The target is an OmpA-like domain-containing protein from Hyphomicrobiales, possibly just one domain of it.

Target sequence: MREAIQATDIFFYSGKAVPGSEQMPVLDRLADQIKEFAKNARKSGVTARFMLTGHADAMGRETANVSISAARAETVRALLNKRGVAPELLLVRGAGTFEPVVPENSRTGSSTNRRVSITVTLE

The site combines a helical face, running from Thr63 to Arg77, with a neighboring strand that carries Leu91, Val92, Arg93 and Gly94. The binder is a 64-residue miniprotein that lays two helices against it.

Starting binder: SLKELLEENKKQTEFFAKIYDEAKELVKKDPDDEDLKEDLENARIGLKAMKRAEKILEKAIAAQ

Predicted starting complex, target first:
């Protein structure tokens, strides 16, 4: 389940911080997976947290790219919260200024990065 | 660790505070540019979200 959560990306159209309606079934499934994973982790005495990292195209001004990437992550956080994910489980991060997405994985070969990605942390 | 996550989050909050300030200055210089106004709103949303995450991590650490 951790691998399925971390493999899920939420995609966005150019210039948009809200995902298209076609992404809503993906968000429904992701929310259910997060809730189940967090419940199972809690039963094992571990707290799972989910870092939502927003991404943007490398085109344009840095301030715009960084800003929209953070807004995208916040939008996904709110959509997951509306679907019943407890707010304290969700952390937000914009663009990989401090921890960049590895550009060499196959998903980023085009530099098209209009997405939110998820990392699971256990404590 | 939670402390490492908090430290990383604080660096992002500081960075986004600077981005927000820069976005405000850009709008002041060109107040009719709709793209700059949208950038400012996105920056405001992002900074707020990072401050929320920081508070979540601080509470989690305090509960240990």
């Amino acid at each position: 389940m951790r691998e399925a959560i971390q493999a899920t990306d939420i995609f966005f159209y150019s210039g948009k911080a809200v995902p298209g309606s076609e992404q809503m079934p993906v968000l429904d499934r992701l929310a259910d997976q997060i809730k189940e994973f967090a419940k199972n982790a809690r039963k094992s005495g571990v707290t799972a947290r989910f870092m939502l990292t927003g991404h943007a195209d490398a085109m344009g001004r840095e301030t715009a790219n960084v800003s929209i990437s953070a807004a995208r992550a916040e939008t996904v956080r709110a959509l997951l919260n509306k679907r019943g994910v407890a707010p304290e489980l969700l952390l937000v991060r914009g663009a990989g200024t401090f921890e960049p997405v590895v550009p060499e994985n196959s998903r980023t070969g085009s530099s098209t990065n209009r997405r939110v990605s998820i990392t699971v942390t256990l404590e | 660790s939670l402390k490492e996550l908090l430290e990383e989050n604080k660096k992002q909050t500081e960075f986004f505070a600077k981005i927000y300030d820069e976005a405000k200055e850009l709008v002041k210089k060109d107040p009719d540019d709709e793209d700059l106004k949208e950038d400012l709103e996105n920056a405001r949303i992002g900074l707020k979200a990072m401050k929320r995450a920081e508070k979540i991590l601080e509470k989690a650490i305090a509960a240990q």

Nothing here is measured: the structures are predictions, and each change's effect is inferred from a computed assessment of the interface. Each variant is compared with the baseline, the best design so far.

## Variant 1: I19L

Ile19, in the binder's first helix, rests against target Thr63. With leucine there, the design is expected to be a much weaker binder. Leu19 still reaches Thr63 and adds target Val66, so the contacts don't explain the drop.

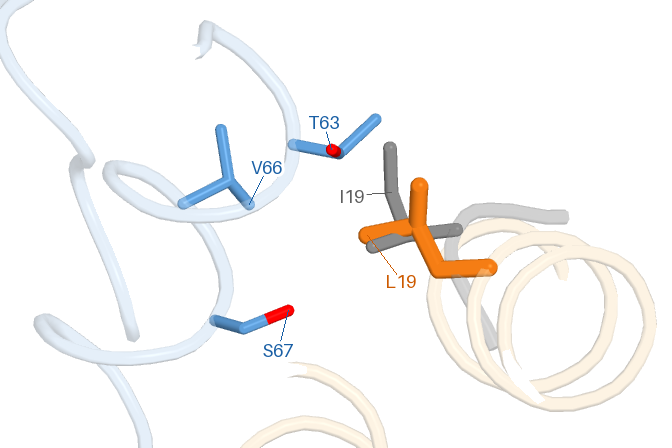
I19L near target Thr63, Val66 and Ser67, with the old side chain gray, the new one orange and target residues blue. In every panel, a dashed line is a polar contact in that particular model; the text follows the consensus of the predictions, so the two can differ.

## Variant 2: F16Y, A23H

In the first helix, Phe16 lies against target Val66 and Ala70, while Ala23 has no lasting contact. The pair is predicted to improve binding and becomes the baseline.

Tyr16 keeps those contacts, reaches target Gly94, and hydrogen-bonds to Ser69 and the Val66 backbone. His23 hydrogen-bonds to target Ser67 and the Thr63 backbone. Both rings offer polar groups to polar partners, which probably helps, though their contributions can't be separated.

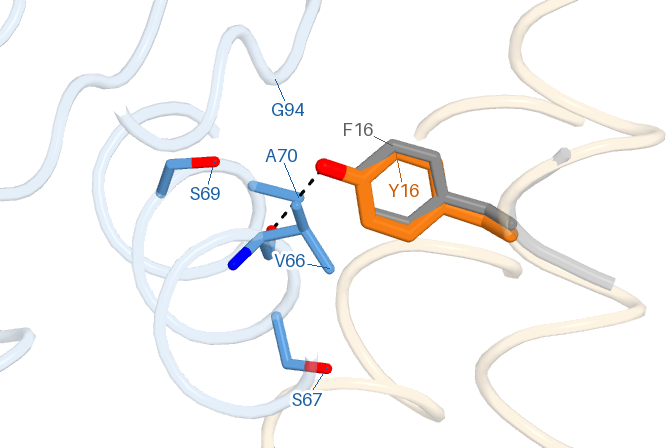
F16Y with target Val66, Ser67, Ser69, Ala70 and Gly94.

## Variant 3: I19E, D39A, G46Q, A49L

Binder Ile19 now leans on target Val66. In the second helix, Asp39 touches target Ala64, Gly46 grazes Ala70, and Ala49 meets Glu74 and Val92. The modelled interaction gets far weaker, with no reliable docking. Crowding at 46 and 49, or a charge beside Val66, could be responsible.

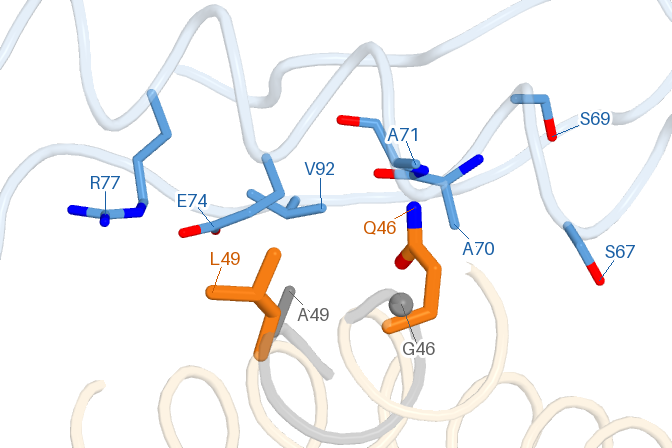
G46Q and A49L superimposed on the baseline pose, near target Ala70, Glu74 and Val92.

## Variant 4: D39L, A43Q

Asp39 sits against target Ala64, and Ala43 just brushes target Ser67. The calculation strongly disfavors this pair and cannot place the binder with confidence. Glutamine may be too large here, or the aspartate may be missed, since it forms a salt bridge with target Arg61 in the starting design.

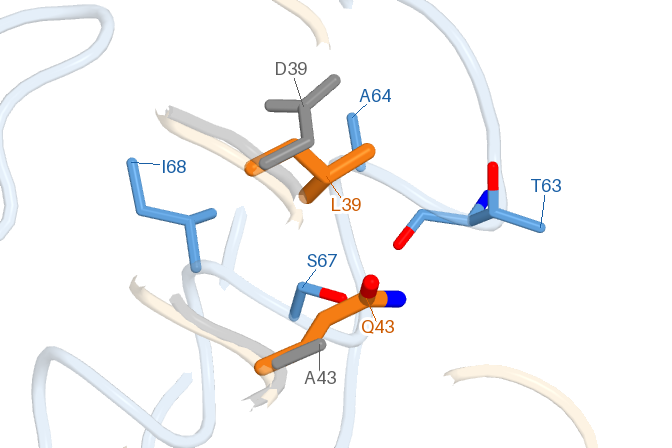
D39L and A43Q overlaid on the baseline pose, near target Thr63, Ala64, Ser67 and Ile68.

## Variant 5: Y16F, H23E, A43I, K59A

Tyr16 and His23 hydrogen-bond to the target helix, Ala43 skims target Ser67, and Lys59 has no regular partner. This set is computed to be highly unfavorable, and its placement is uncertain. Removing the tyrosine hydroxyl and histidine ring while enlarging position 43 leaves several plausible causes.

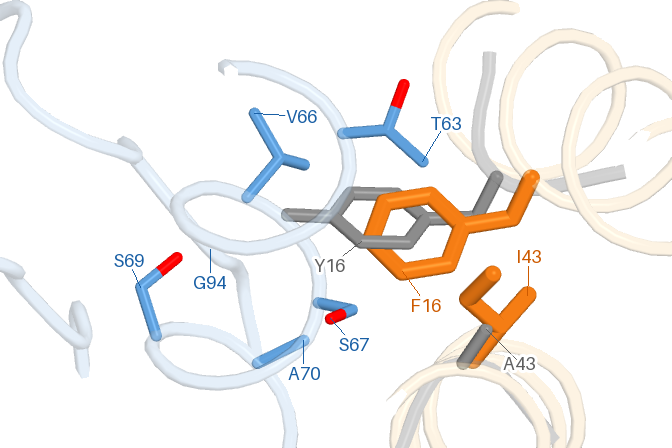
Y16F and A43I near target Val66, Ser67, Ser69 and Ala70.

## Variant 6: A49R, R52A

Binder Ala49 contacts target Glu74 and Val92. Arg52 forms a salt bridge with Glu74, despite lying against the like-charged target Arg77. Moving the arginine is predicted to impair binding severely, and no trustworthy complex emerges. Position 49 may lack room for a long side chain, and alanine at 52 cannot supply the salt bridge.

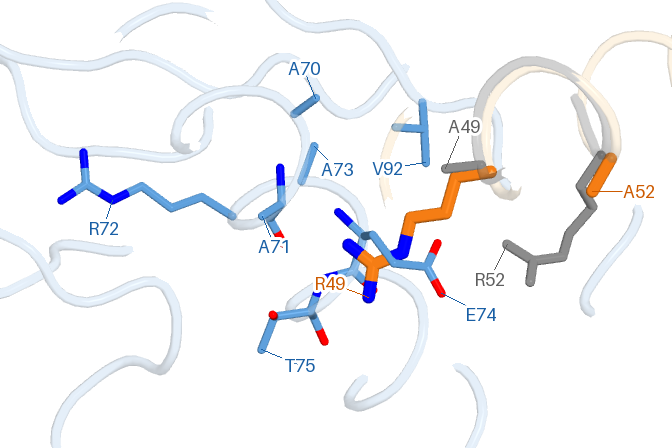
A49R and R52A mapped onto the baseline pose, near target Ala70, Glu74 and Val92.

## Variant 7: Q12K, Y16F

Gln12 rests on target Arg93 and hydrogen-bonds to the Gly94 backbone, while Tyr16 bonds to target Ser69 and Val66. The result is expected to be a far weaker binder. These hydrogen bonds all disappear, and Lys12 brings a positive charge next to Arg93. Repulsion and lost polar anchoring probably both contribute.

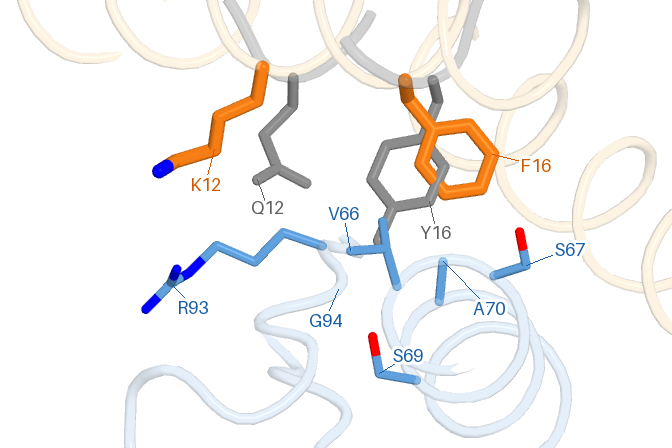
Q12K and Y16F near target Val66, Ser69, Arg93 and Gly94.

## Variant 8: Y16M, H23Y, D39M, A49R

Tyr16 and His23 supply hydrogen bonds to the target helix, Asp39 touches target Ala64, and Ala49 faces Glu74 and Val92. The combination is heavily disfavored by the calculation, leaving no dependable binding geometry. Arginine at 49 appears this time with Arg52 intact, but the accompanying changes prevent singling it out.

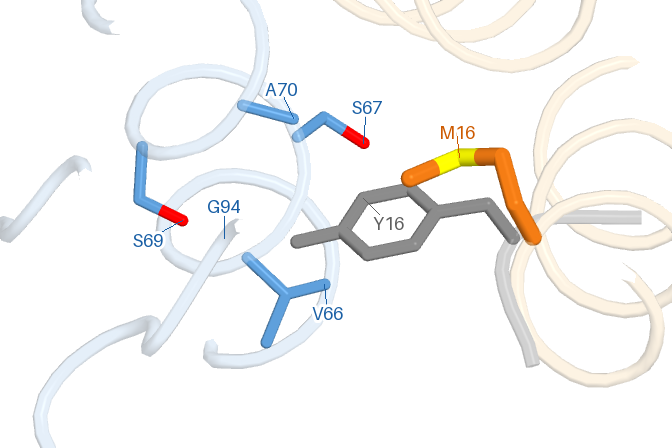
Y16M superimposed on the baseline pose, near target Val66, Ser69, Ala70 and Gly94.

## Variant 9: I45R, R52D

Ile45 covers target Ala71 and Glu74, and Arg52 pairs with Glu74. The modelled interaction weakens sharply. Arg45 keeps Ala71 and hydrogen-bonds to target Thr75, but Asp52 only grazes Arg77. The salt bridge is gone, as are the bonds from binder Gln12 to Gly94 and Tyr16 to Ser69, suggesting that the whole binder shifts.

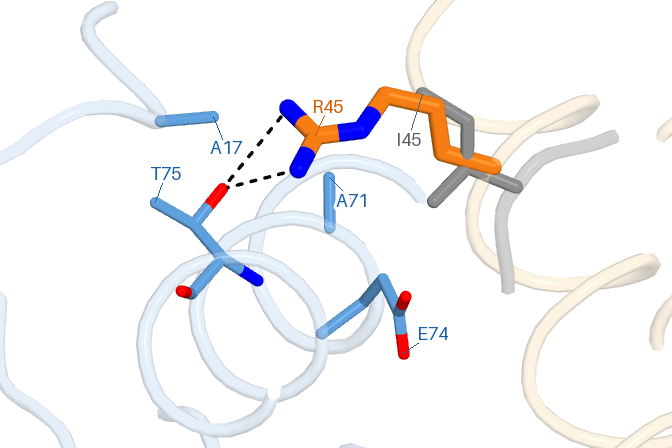
I45R with target Ala17, Ala71, Glu74 and Thr75.

## Variant 10: I45L

Here only Ile45, the neighbor of target Ala71 and Glu74, changes. Leucine is computed to be very unfavorable. It touches just Ala71, while binder Gln12 loses target Arg93 and Tyr16 loses Ser69 and Gly94. Leucine's different branching may nudge the binder enough to loosen its other helix.

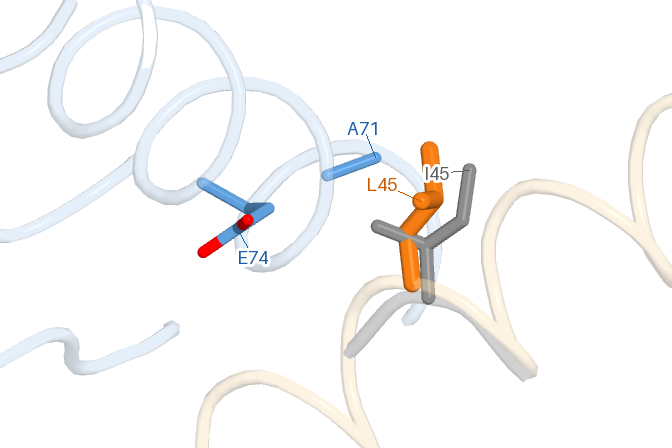
I45L beside target Ala71 and Glu74.

## Variant 11: Y16V, I19K, I45M, R52K

Tyr16 and Ile19 share target Val66, while Ile45 and Arg52 share target Glu74. These changes are predicted to impair binding greatly. Val16 retains only Val66, Lys19 finds no steady partner, and Met45 retains only Ala71. Lys52 stays near target Arg77 without the Glu74 salt bridge, probably keeping the repulsion without the attraction. A new salt bridge from binder Glu8 to target Arg93 doesn't compensate.

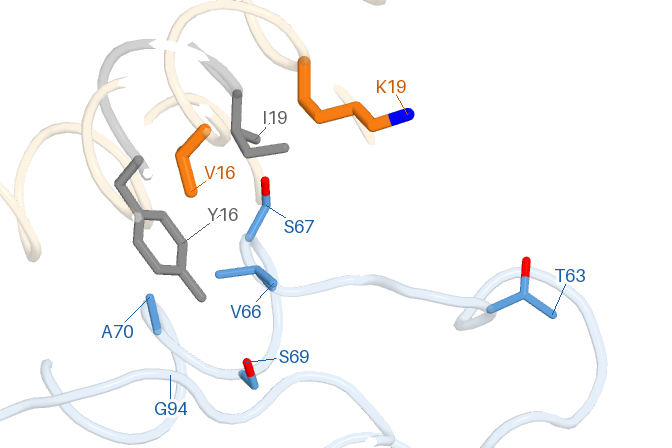
Y16V and I19K near target Thr63, Val66, Ser69 and Ala70.

## Variant 12: A53T

Ala53, in the second helix, sits against Leu91 on the target strand. With threonine, the design is expected to be a stronger binder, and it becomes the baseline. Thr53 keeps Leu91 and adds a hydrogen bond to the target's Val92 backbone. Having both a methyl and a hydroxyl likely suits a spot where a greasy side chain adjoins accessible backbone.

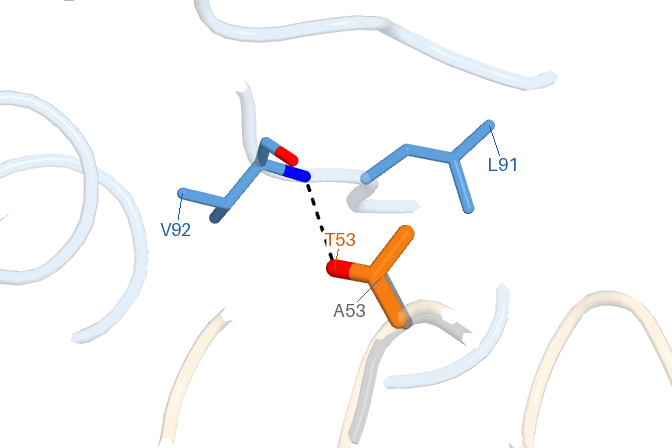
A53T beside target Leu91 and Val92.

## Variant 13: L2Y, L5H

Near the binder's N-terminus, Leu2 contacts target Glu123, and Leu5 lightly touches Met51, Leu91 and Thr121. The modelled interaction becomes much weaker. Tyr2 gains a hydrogen bond to target Arg49, but His5 only brushes Thr121, and the distant binder His23 loses Thr63 and Ser67. A gain at one end may tilt the helix away at the other.

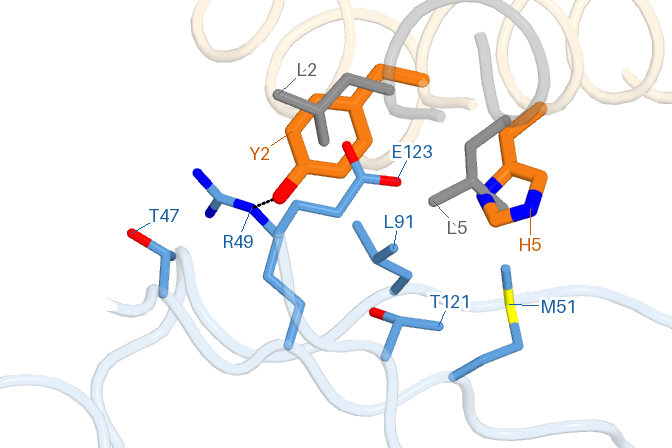
L2Y and L5H near target Arg49, Met51, Leu91, Thr121 and Glu123.

## Variant 14: S1E, E38N

Both residues are peripheral, with Ser1 skimming target Glu123 and Glu38 skimming target Gly15. The calculation disfavors the pair. Glu1 has no stable contact, Asn38 still grazes Gly15, and binder His23 loses its hydrogen bonds. Repulsion between Glu1 and Glu123 is possible, but the local contacts explain little.

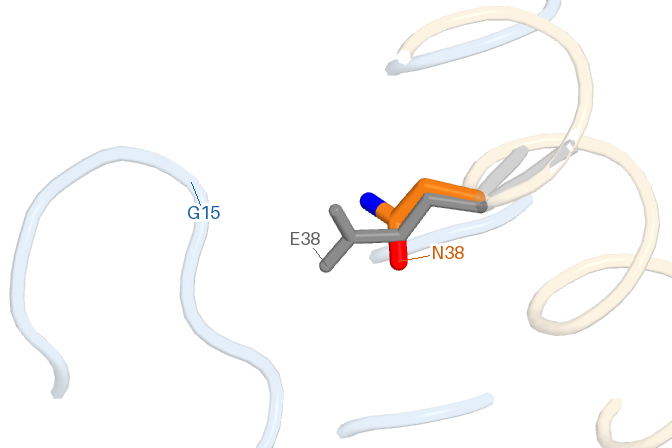
E38N beside target Gly15.

## Variant 15: I45F, T53D

Ile45 lies over target Ala71 and Glu74, while Thr53 touches target Leu91 and bonds to the Val92 backbone. This variant is expected to be a weaker binder. The new residues preserve those contacts, but binder Met50 loses Val92 and Ile56 loses Leu91, despite gains along the first helix. A charged aspartate may suit this hydrophobic patch poorly, though the phenylalanine could also be responsible.

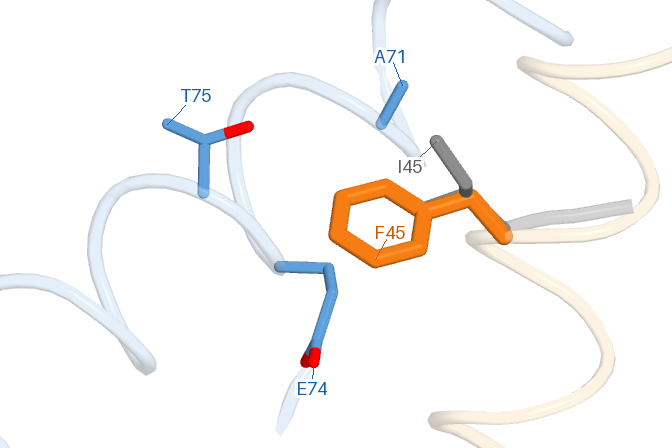
I45F with target Ala71, Glu74 and Thr75.

## Variant 16: Q12S, Y16T, A43E, A49K

Gln12 and Tyr16 hydrogen-bond to the target's strand and helix respectively. Ala43 is close to target Ser67, and Ala49 to Glu74 and Val92. The set is computed to be strongly unfavorable, with no convincing docked arrangement. It shortens the hydrogen-bonding residues and puts long, charged ones at close-set positions, and either could hurt.

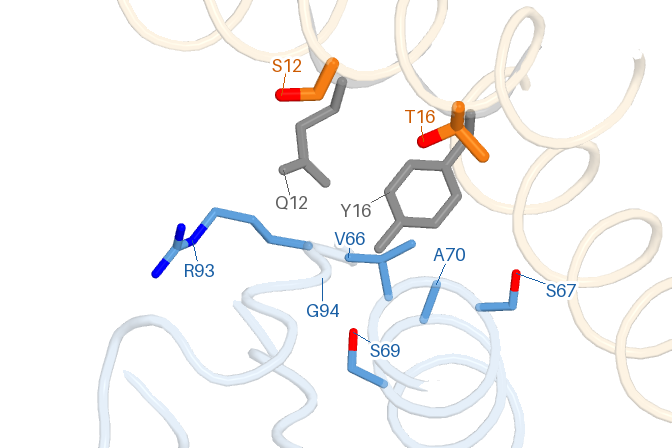
Q12S and Y16T overlaid on the baseline pose, near target Val66, Ser69, Arg93 and Gly94.

## Variant 17: K11E, E22I, L26D, A43G

Lys11 and Leu26 have no persistent target contacts, while Glu22 grazes target Thr63 and Ala43 grazes Ser67. The calculation favors this combination, making it the baseline.

Ile22 now rests on Thr63, and binder His23 settles against Ser67. Gly43 still only brushes Ser67, and Glu11 and Asp26 have no steady partners. Closer packing may help, as may extra negative charge near an arginine-bearing site, but no single change can take the credit.

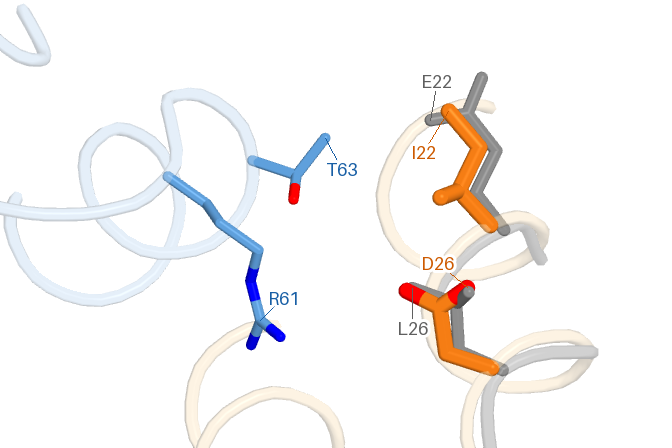
E22I and L26D near target Arg61 and Thr63.

## Variant 18: I45S

Ile45 again starts against target Ala71 and Glu74. With serine, predicted binding is essentially unchanged, and the baseline stays. Ser45 touches only Ala71, as leucine does in variant 10, so losing Glu74 is unlikely to explain that earlier drop by itself. An awkward shape may cost more here than a small side chain, although the baselines differ.

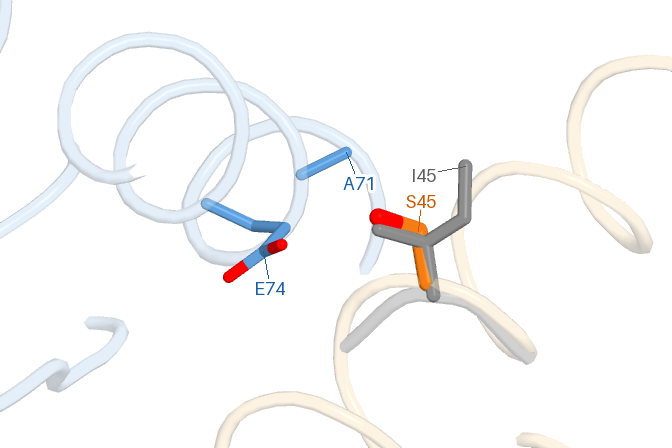
I45S beside target Ala71 and Glu74.

## Variant 19: L5A, F15I, Y16F, I19M

Leu5 lightly touches target Met51, Leu91 and Thr121. Phe15, Tyr16 and Ile19 surround target Val66, with Tyr16 also hydrogen-bonding. The changes are predicted to impair binding. Ala5 and Ile15 lose contact, and Phe16 lacks the hydrogen bonds. These losses apparently outweigh Met19 reaching target Thr63 and a new salt bridge from binder Asp26 to target Arg61.

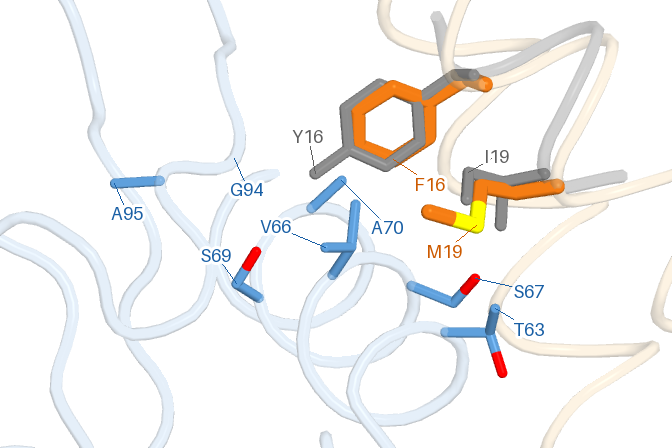
Y16F and I19M near target Thr63, Val66, Ser69, Ala70 and Gly94.

## What this target wants

The best design is variant 17, carrying K11E, F16Y, E22I, A23H, L26D, A43G and A53T. Its interface is confidently modelled, and it is expected to be a much stronger binder than the start.

Final binder: SLKELLEENKEQTEFYAKIYDIHKEDVKKDPDDEDLKEDLENGRIGLKAMKRTEKILEKAIAAQ

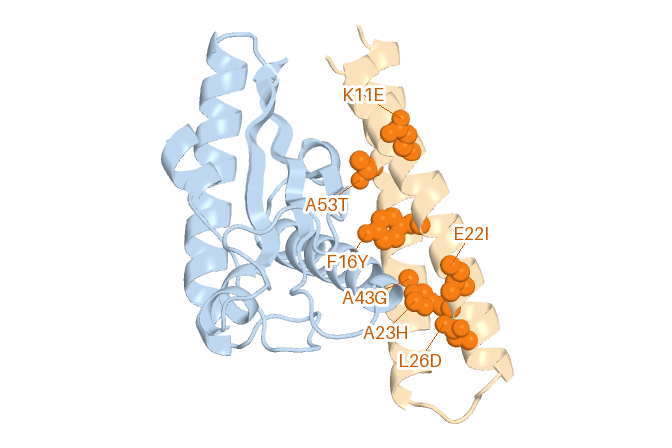
The final complex, with the target pale blue, the binder pale orange and side chains that differ from the start as orange spheres.

On the binder's first helix, the predictions favor hydrophobic cover for target Val66 and Thr63, supplied by Phe15, Ile19 and Ile22. Alongside it they favor hydrogen bonds from Gln12 to the Gly94 backbone, Tyr16 to Ser69 and the Val66 backbone, and His23 to Ser67. Every variant replacing Tyr16 fares worse, although each includes other changes.

On the second helix, they favor Asp39 near target Arg61, Arg52 paired with Glu74, and Thr53 against Leu91 and the Val92 backbone. Binder Asn42, Met50, Ile56 and Leu57 add packing but are untested. Position 45 accepts isoleucine or serine.

The clearest things to avoid are leucine at 19 or 45, each computed to be very unfavorable alone. Evidence from combined changes also argues against bulk at binder positions 43, 46 and 49, positive charge at 12, and new peripheral contacts that come at the expense of the central hydrogen bonds.